Minibinder variants against DamX

The target was cell division protein DamX from Pseudomonas fluorescens.

Target sequence: MTVAKAAGGSWYAGQPTGNYVVQILGTSSESAAQNFVKEQGGEYRYFKKVLNGKPLYVITYGNFANRDAAVSAIKALPAKVQAGKPWPRTVASVQQELATTR

Starting binder sequence: SVLYALERIVRSVIESGNFDVKEFFGAVRGYVQRLADRTKDERERRRYERLAELVQNVADEYEGVDEFKSPEELRRAARALRRIFERQ

Predicted structure:
Amino acid sequence: MTVAKAAGGSWYAGQPTGNYVVQILGTSSESAAQNFVKEQGGEYRYFKKVLNGKPLYVITYGNFANRDAAVSAIKALPAKVQAGKPWPRTVASVQQELATTR
Amino acid sequence: SVLYALERIVRSVIESGNFDVKEFFGAVRGYVQRLADRTKDERERRRYERLAELVQNVADEYEGVDEFKSPEELRRAARALRRIFERQ
């Protein structure tokens, strides 16, 4: 099992491209993303993308072999997190966003 | 079908006077995600997944903006989404 690396793109680059993560939220504040991940713990991570020269930090949850597993995981999230309408997306789509940061 | 949903959501925003950016893009993306949830054909499901990602790309341009400043700005965002939906 690969040990998760520090926040940023390297963890996502090492995961199967057909896997899914749950996108939780995006924020322009890295400290807000860090606090969220620290407070929630577990399977929360974030990555940085750059949009028109400005950073956006995207928090994701989990690493699922298929979409159904990701959808099911959303239903088990705390109600406060579910209120932000999390959604499943492929690891490939995250990798594409990371590749376009520059 | 997604075009009809987009037009209904735009009309709902204008009629309610609630120009919340996150609610608008969330409603559009939520509709597309529901289609992906219900579609059994893998190719069609992946198409809806890509549409949801593209909707989010437009939404990301509004990061930090709480409300559309005018109906015109809302319509501009909707036109961007329409172009995406028509291309896919």

All structures and effects on binding described here were computed predictions, not measurements.

1. Q33W, E49P and E63R were made together in the starting binder. Gln33 in helix 2 had hydrogen-bonded to target Arg67, while Glu49 in helix 3 had engaged target Tyr20 and Arg67. Loop residue Glu63 had touched target Thr27, Ser28 and Leu56. The variant was far inferior by the score, with no reliable binding pose, and was dropped. Proline may have distorted helix 3, but the added bulk or reversed charge could also have been responsible.

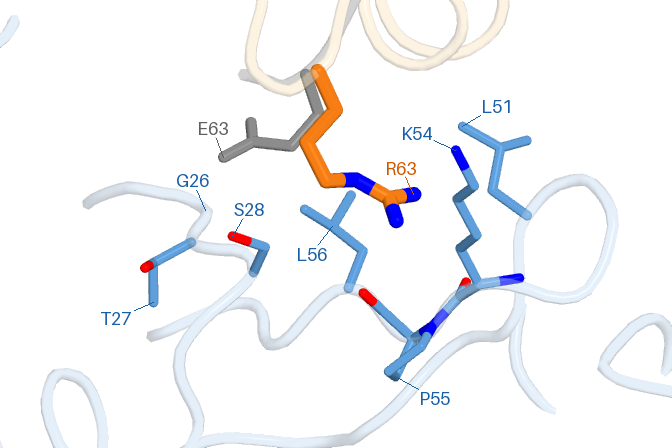
E63R overlaid on the parent's pose near target Thr27, Ser28 and Leu56, with the old side chain gray, the new one orange and target residues blue. Throughout, dashed lines are the polar contacts of just the one model drawn; some don't hold up in repeat predictions, and the text doesn't count them.

2. R29L replaced a helix 2 arginine that had rested against target Trp87. This variant underperformed in silico, so the starting design remained the parent. Leu29 still touched the tryptophan, and binder Asp60 gained a contact with target Leu51. Arginine's long, charged side chain may have suited the aromatic ring better than a short hydrocarbon did.

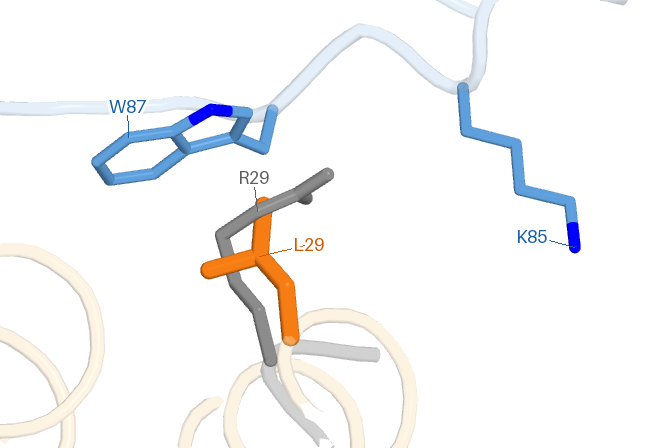
R29L with target Lys85 and Trp87.

3. E23N and A36L both fell in helix 2, where Glu23 had made no consistent target contact and Ala36 had only grazed target Arg67. The pair was predicted to be advantageous and was carried forward. Asn23 likewise had no steady partner, and Leu36 still only brushed the arginine. Elsewhere, binder Arg45 gained a hydrogen bond to target Tyr20, while binder Ala52 and Asp60 met target Trp87 and Leu51, respectively. Binder Glu49 lost its salt bridge to Arg67, and binder Glu53 left Trp87. The binder may have settled differently, but neither swap could be credited alone.

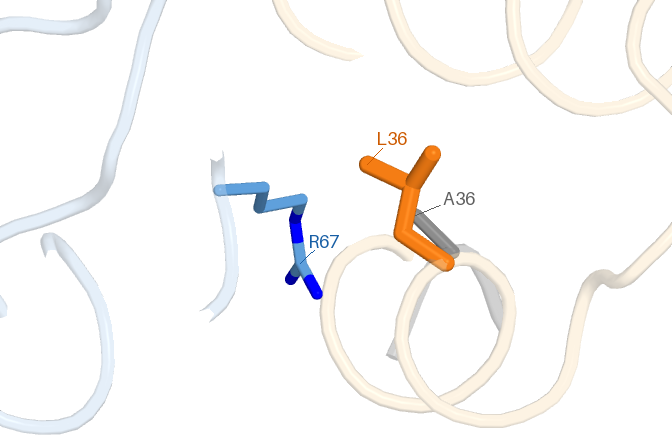
A36L with target Arg67.

4. E53D and Q56F altered helix 3, where Glu53 had lain against target Ser93 and Gln56 against target Trp87. The variant proved far inferior to the parent by the score and was discarded. No dependable pose emerged. Phenylalanine may have crowded the tryptophan, or the shorter aspartate may have held its charge too close to the interface.

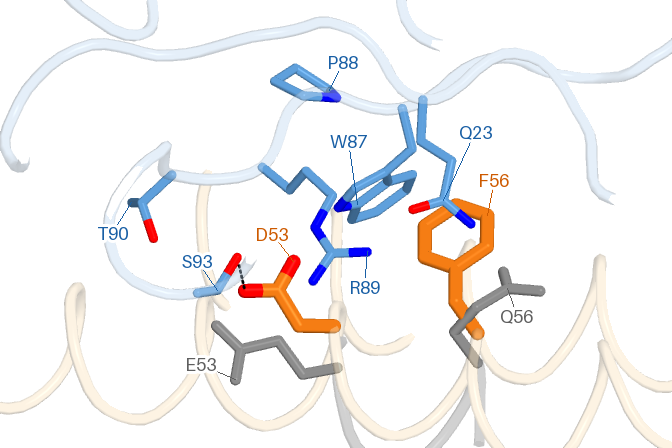
E53D and Q56F with target Gln23, Trp87, Arg89 and Ser93.

5. G26D, R29W and Q33Y changed one face of helix 2. Gly26 had skimmed target Lys85, Arg29 had hydrogen-bonded to the backbone of target Gly84 and Lys85, and Gln33 had bonded to target Arg67. Arg29 and Gln33 had also touched target Trp87. The combination was predicted to be severely damaging and was rejected. The binder could not be placed with confidence, perhaps because large rings had displaced the polar groups anchoring this helix.

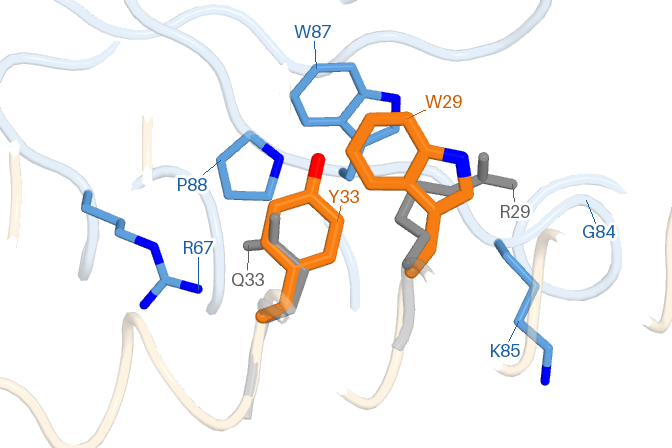
Q33Y and R29W overlaid on the parent's pose with target Arg67, Gly84, Lys85 and Trp87.

6. E49Q, E53Q and Q56M replaced the helix 3 residues contacting target Tyr20, Ser93 and Trp87, respectively. Despite keeping similar side-chain sizes, the variant greatly underperformed in silico, and the parent stood. No credible complex was obtained. Neutralizing Glu49 may have weakened its hydrogen bond to the tyrosine, although the other swaps were not ruled out.

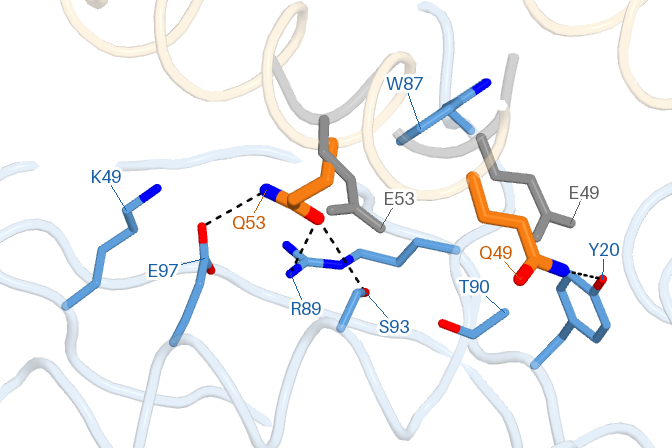
E53Q and E49Q with target Tyr20, Trp87, Arg89 and Ser93.

7. Q33R alone replaced the glutamine that had hydrogen-bonded to target Arg67 and leaned on target Trp87. By the score it was far inferior, giving no trustworthy pose, and it was not retained. A positive charge directed at Arg67 was probably repelled, and the longer side chain may also have fitted poorly.

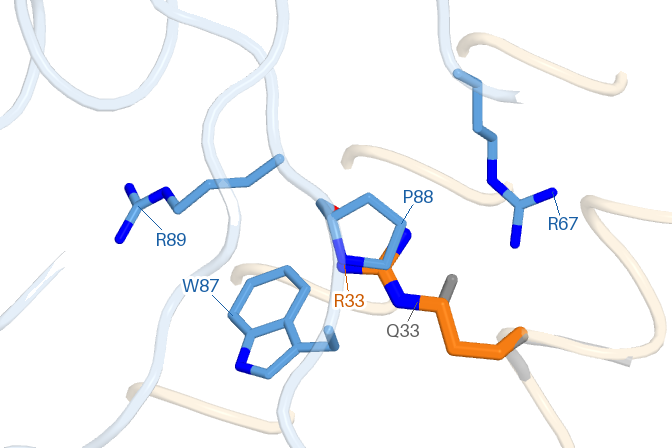
Q33R overlaid on the parent's pose with target Arg67, Trp87, Pro88 and Arg89.

8. E53L exchanged the helix 3 glutamate lying against target Ser93 for leucine. The variant outperformed the parent in silico and took its place. Leu53 kept the serine contact and also reached target Trp87. A nonpolar side chain probably covered the tryptophan's surface without the cost of partly burying a charge, and leucine also sits well in helices.

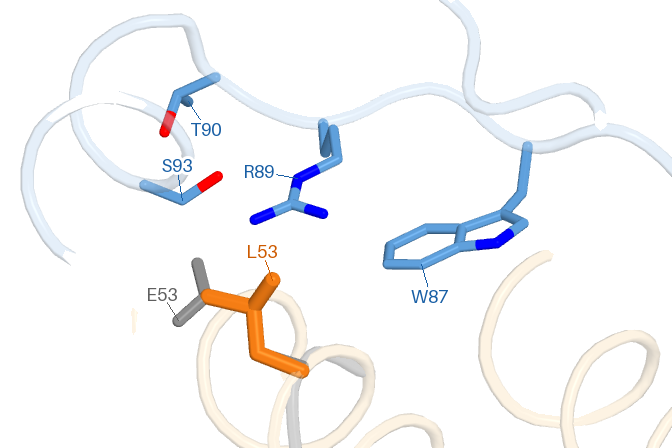
E53L with target Trp87, Arg89, Thr90 and Ser93.

9. Q56N shortened the binder glutamine beside target Trp87 by one methylene group. The swap was predicted to be highly damaging, so the parent kept Gln56. The variant had no well-defined pose, leaving no contacts to explain so large an effect from so small a change.

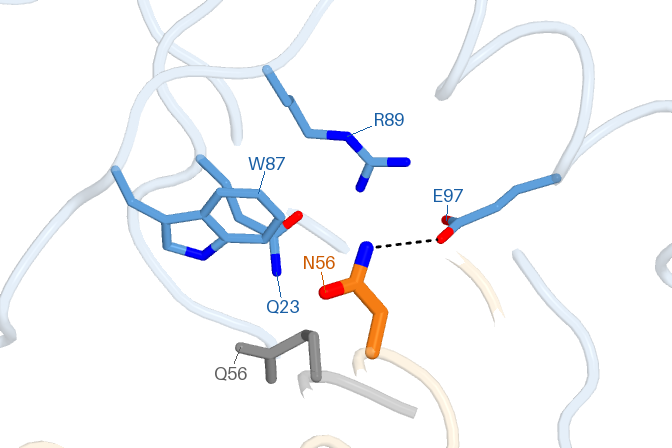
Q56N with target Gln23, Trp87, Arg89 and Glu97.

10. V13A, Q56N and E63V were combined next. Val13 in helix 1 had made no steady target contact, and Gln56 had touched target Trp87. Glu63 had lain on target Thr27 and Leu56 while hydrogen-bonding to the backbone of target Ser28. This variant was superior by the score and became the parent. Ala13 stayed out of the interface, Asn56 kept Trp87 and added a hydrogen bond to target Gln23, and Val63 kept Thr27 and Leu56 without the backbone bond. Binder Leu36 and Leu53 now packed against target Arg67 and Arg89, respectively, while binder Asn57 lost a hydrogen bond to target Lys49 and binder Asp60 left target Leu51. Valine plausibly suited its largely nonpolar patch, but its contribution was not isolated. Given variant 9, the effect of Asn56 apparently depended on the accompanying swaps.

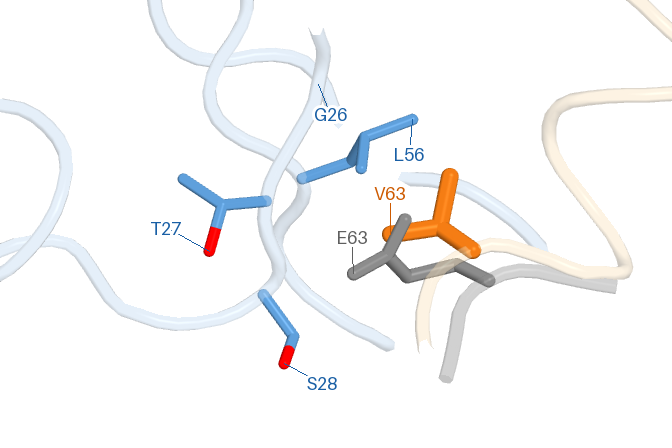
E63V with target Gly26, Thr27, Ser28 and Leu56.

11. K22V replaced a helix 2 lysine that had no lasting contact with the target. It was predicted to be tolerated, with no clear gain, and was not adopted. Val22 touched target Gly84, binder Gln33 reached target Pro88, and binder Glu61 hydrogen-bonded to target Asn52, while binder Leu53 lost target Arg89. These shifts may have been too peripheral to matter.

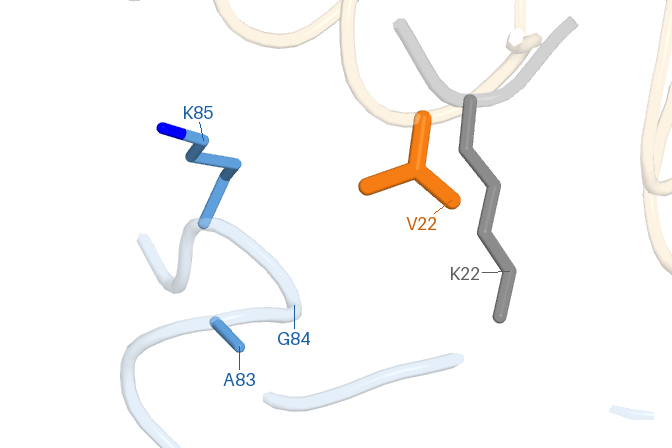
K22V with target Ala83, Gly84 and Lys85.

12. N56Q and D60I were paired in helix 3. Asn56 had contacted target Gln23 and Trp87, and Asp60 had formed a salt bridge with target Lys49 while touching target Leu56. The variant underperformed badly in silico and was set aside. No convincing pose was found. Because earlier parents had accommodated Gln56, losing the salt bridge seemed the likelier cause, though D60I was not tested alone.

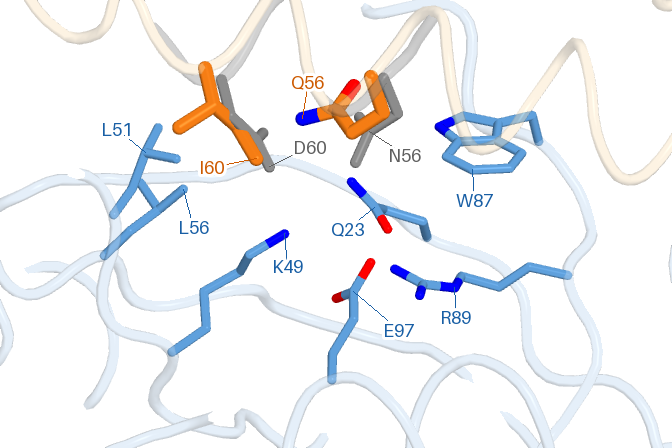
D60I and N56Q overlaid on the parent's pose with target Gln23, Lys49, Leu56 and Trp87.

13. V10T changed a helix 1 residue without steady target contacts, and Q33F replaced the glutamine engaging target Arg67 and Trp87. The variant was level with the parent by the score and was not kept. Thr10 made no regular contact, while Phe33 lay against target Trp87 and Pro88 without the hydrogen bond. Binder Arg45 came close to the like-charged target Arg67, binder Ala52 left Trp87, and binder Glu61 bonded to target Asn52. Aromatic packing may have offset the losses, suggesting that a ring at position 33 did not by itself explain variants 1 and 5.

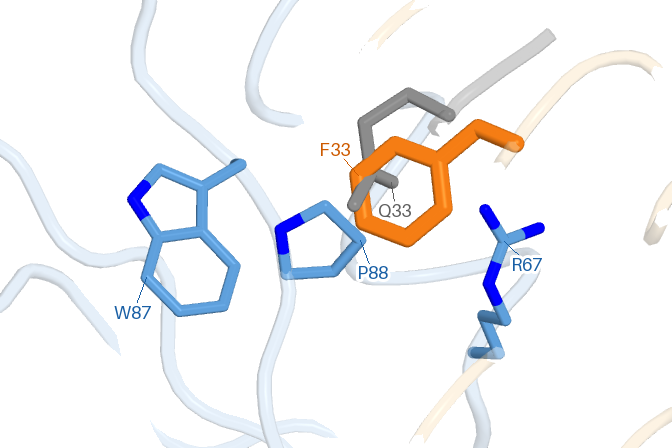
Q33F with target Arg67, Trp87 and Pro88.

14. A52L enlarged the helix 3 alanine touching target Trp87, and D60T removed the aspartate paired with target Lys49. Together they were predicted to be very damaging, and the parent was unchanged. The binder's placement became uncertain. Leucine may have been too large beside the tryptophan, and, as in variant 12, an uncharged, beta-branched residue at position 60 could neither form the salt bridge nor favor the helix.

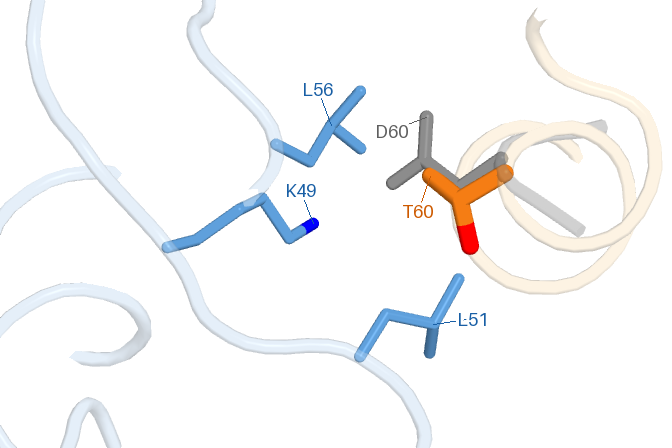
D60T overlaid on the parent's pose with target Lys49, Leu51 and Leu56.

15. D41S, in a binder loop, was joined by E72A and I84L in helix 4. None of the original residues had consistently touched the target. The variant performed about as well as the parent in silico and was not taken forward. The new residues also stayed clear of the target, which probably explained the neutral result, although binder Leu53 lost its contact with target Arg89.

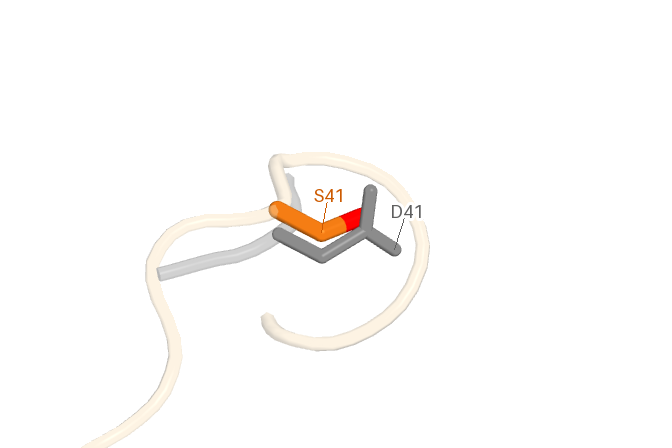
D41S, with no target residue near enough to be drawn.

16. E72A was then made alone, removing a helix 4 charge that had no steady target partner. It too was predicted to be tolerated without benefit, and the parent was retained. Ala72 remained away from the interface, and a new hydrogen bond between binder Glu61 and target Asn52 apparently added little.

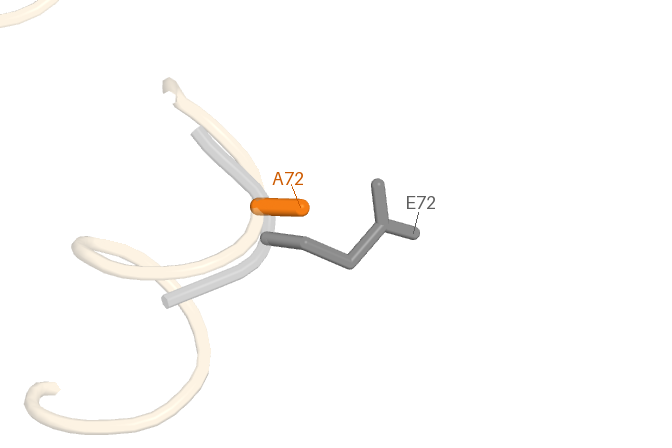
E72A, with no target residue within drawing range.

The best design overall was variant 10, which carried V13A, E23N, A36L, E53L, Q56N and E63V. It was far superior to the starting design by the score, and its interface was predicted with confidence.

Final binder sequence: SVLYALERIVRSAIESGNFDVKNFFGAVRGYVQRLLDRTKDERERRRYERLALLVNNVADEYVGVDEFKSPEELRRAARALRRIFERQ

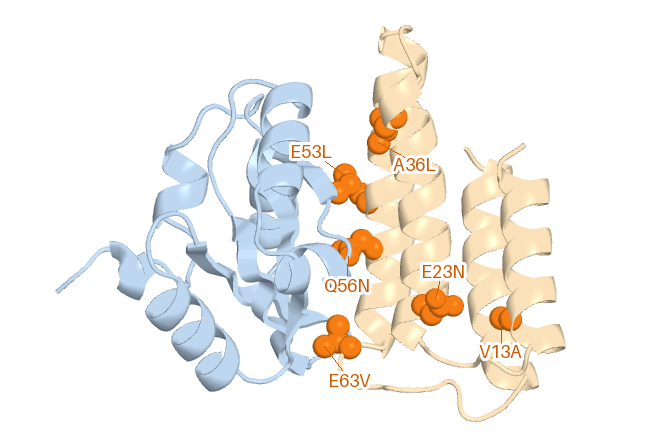
The whole final complex, with the target pale blue, the binder pale orange and side chains differing from the start shown as orange spheres.

The predictions favored a binder that surrounded target Trp87 using helices 2 and 3. Binder Arg29, Gln33, Ala52, Leu53 and Asn56 all touched this residue. The clearest single gain came from nonpolar leucine at position 53, while arginine was preferred to leucine at 29, where it also bonded to the backbone of target Lys85. Position 33 accepted glutamine or, alongside V10T, phenylalanine. Position 56 suited an amide, with asparagine favored only in company with V13A and E63V.

Around this center, the favored design met target Arg67 with Gln33, Leu36 and acidic Asp37, and hydrogen-bonded to target Tyr20 through Arg45 and Glu49. It paired Asp60 with target Lys49 and laid nonpolar Val63 on target Thr27 and Leu56. The predictions argued most directly against arginine at binder position 33. They also cautioned against replacing binder Glu49 or Asp60, or adding bulk at 52 or 56, although that evidence came only from combined swaps. The swaps tried in helix 4 offered no predicted benefit.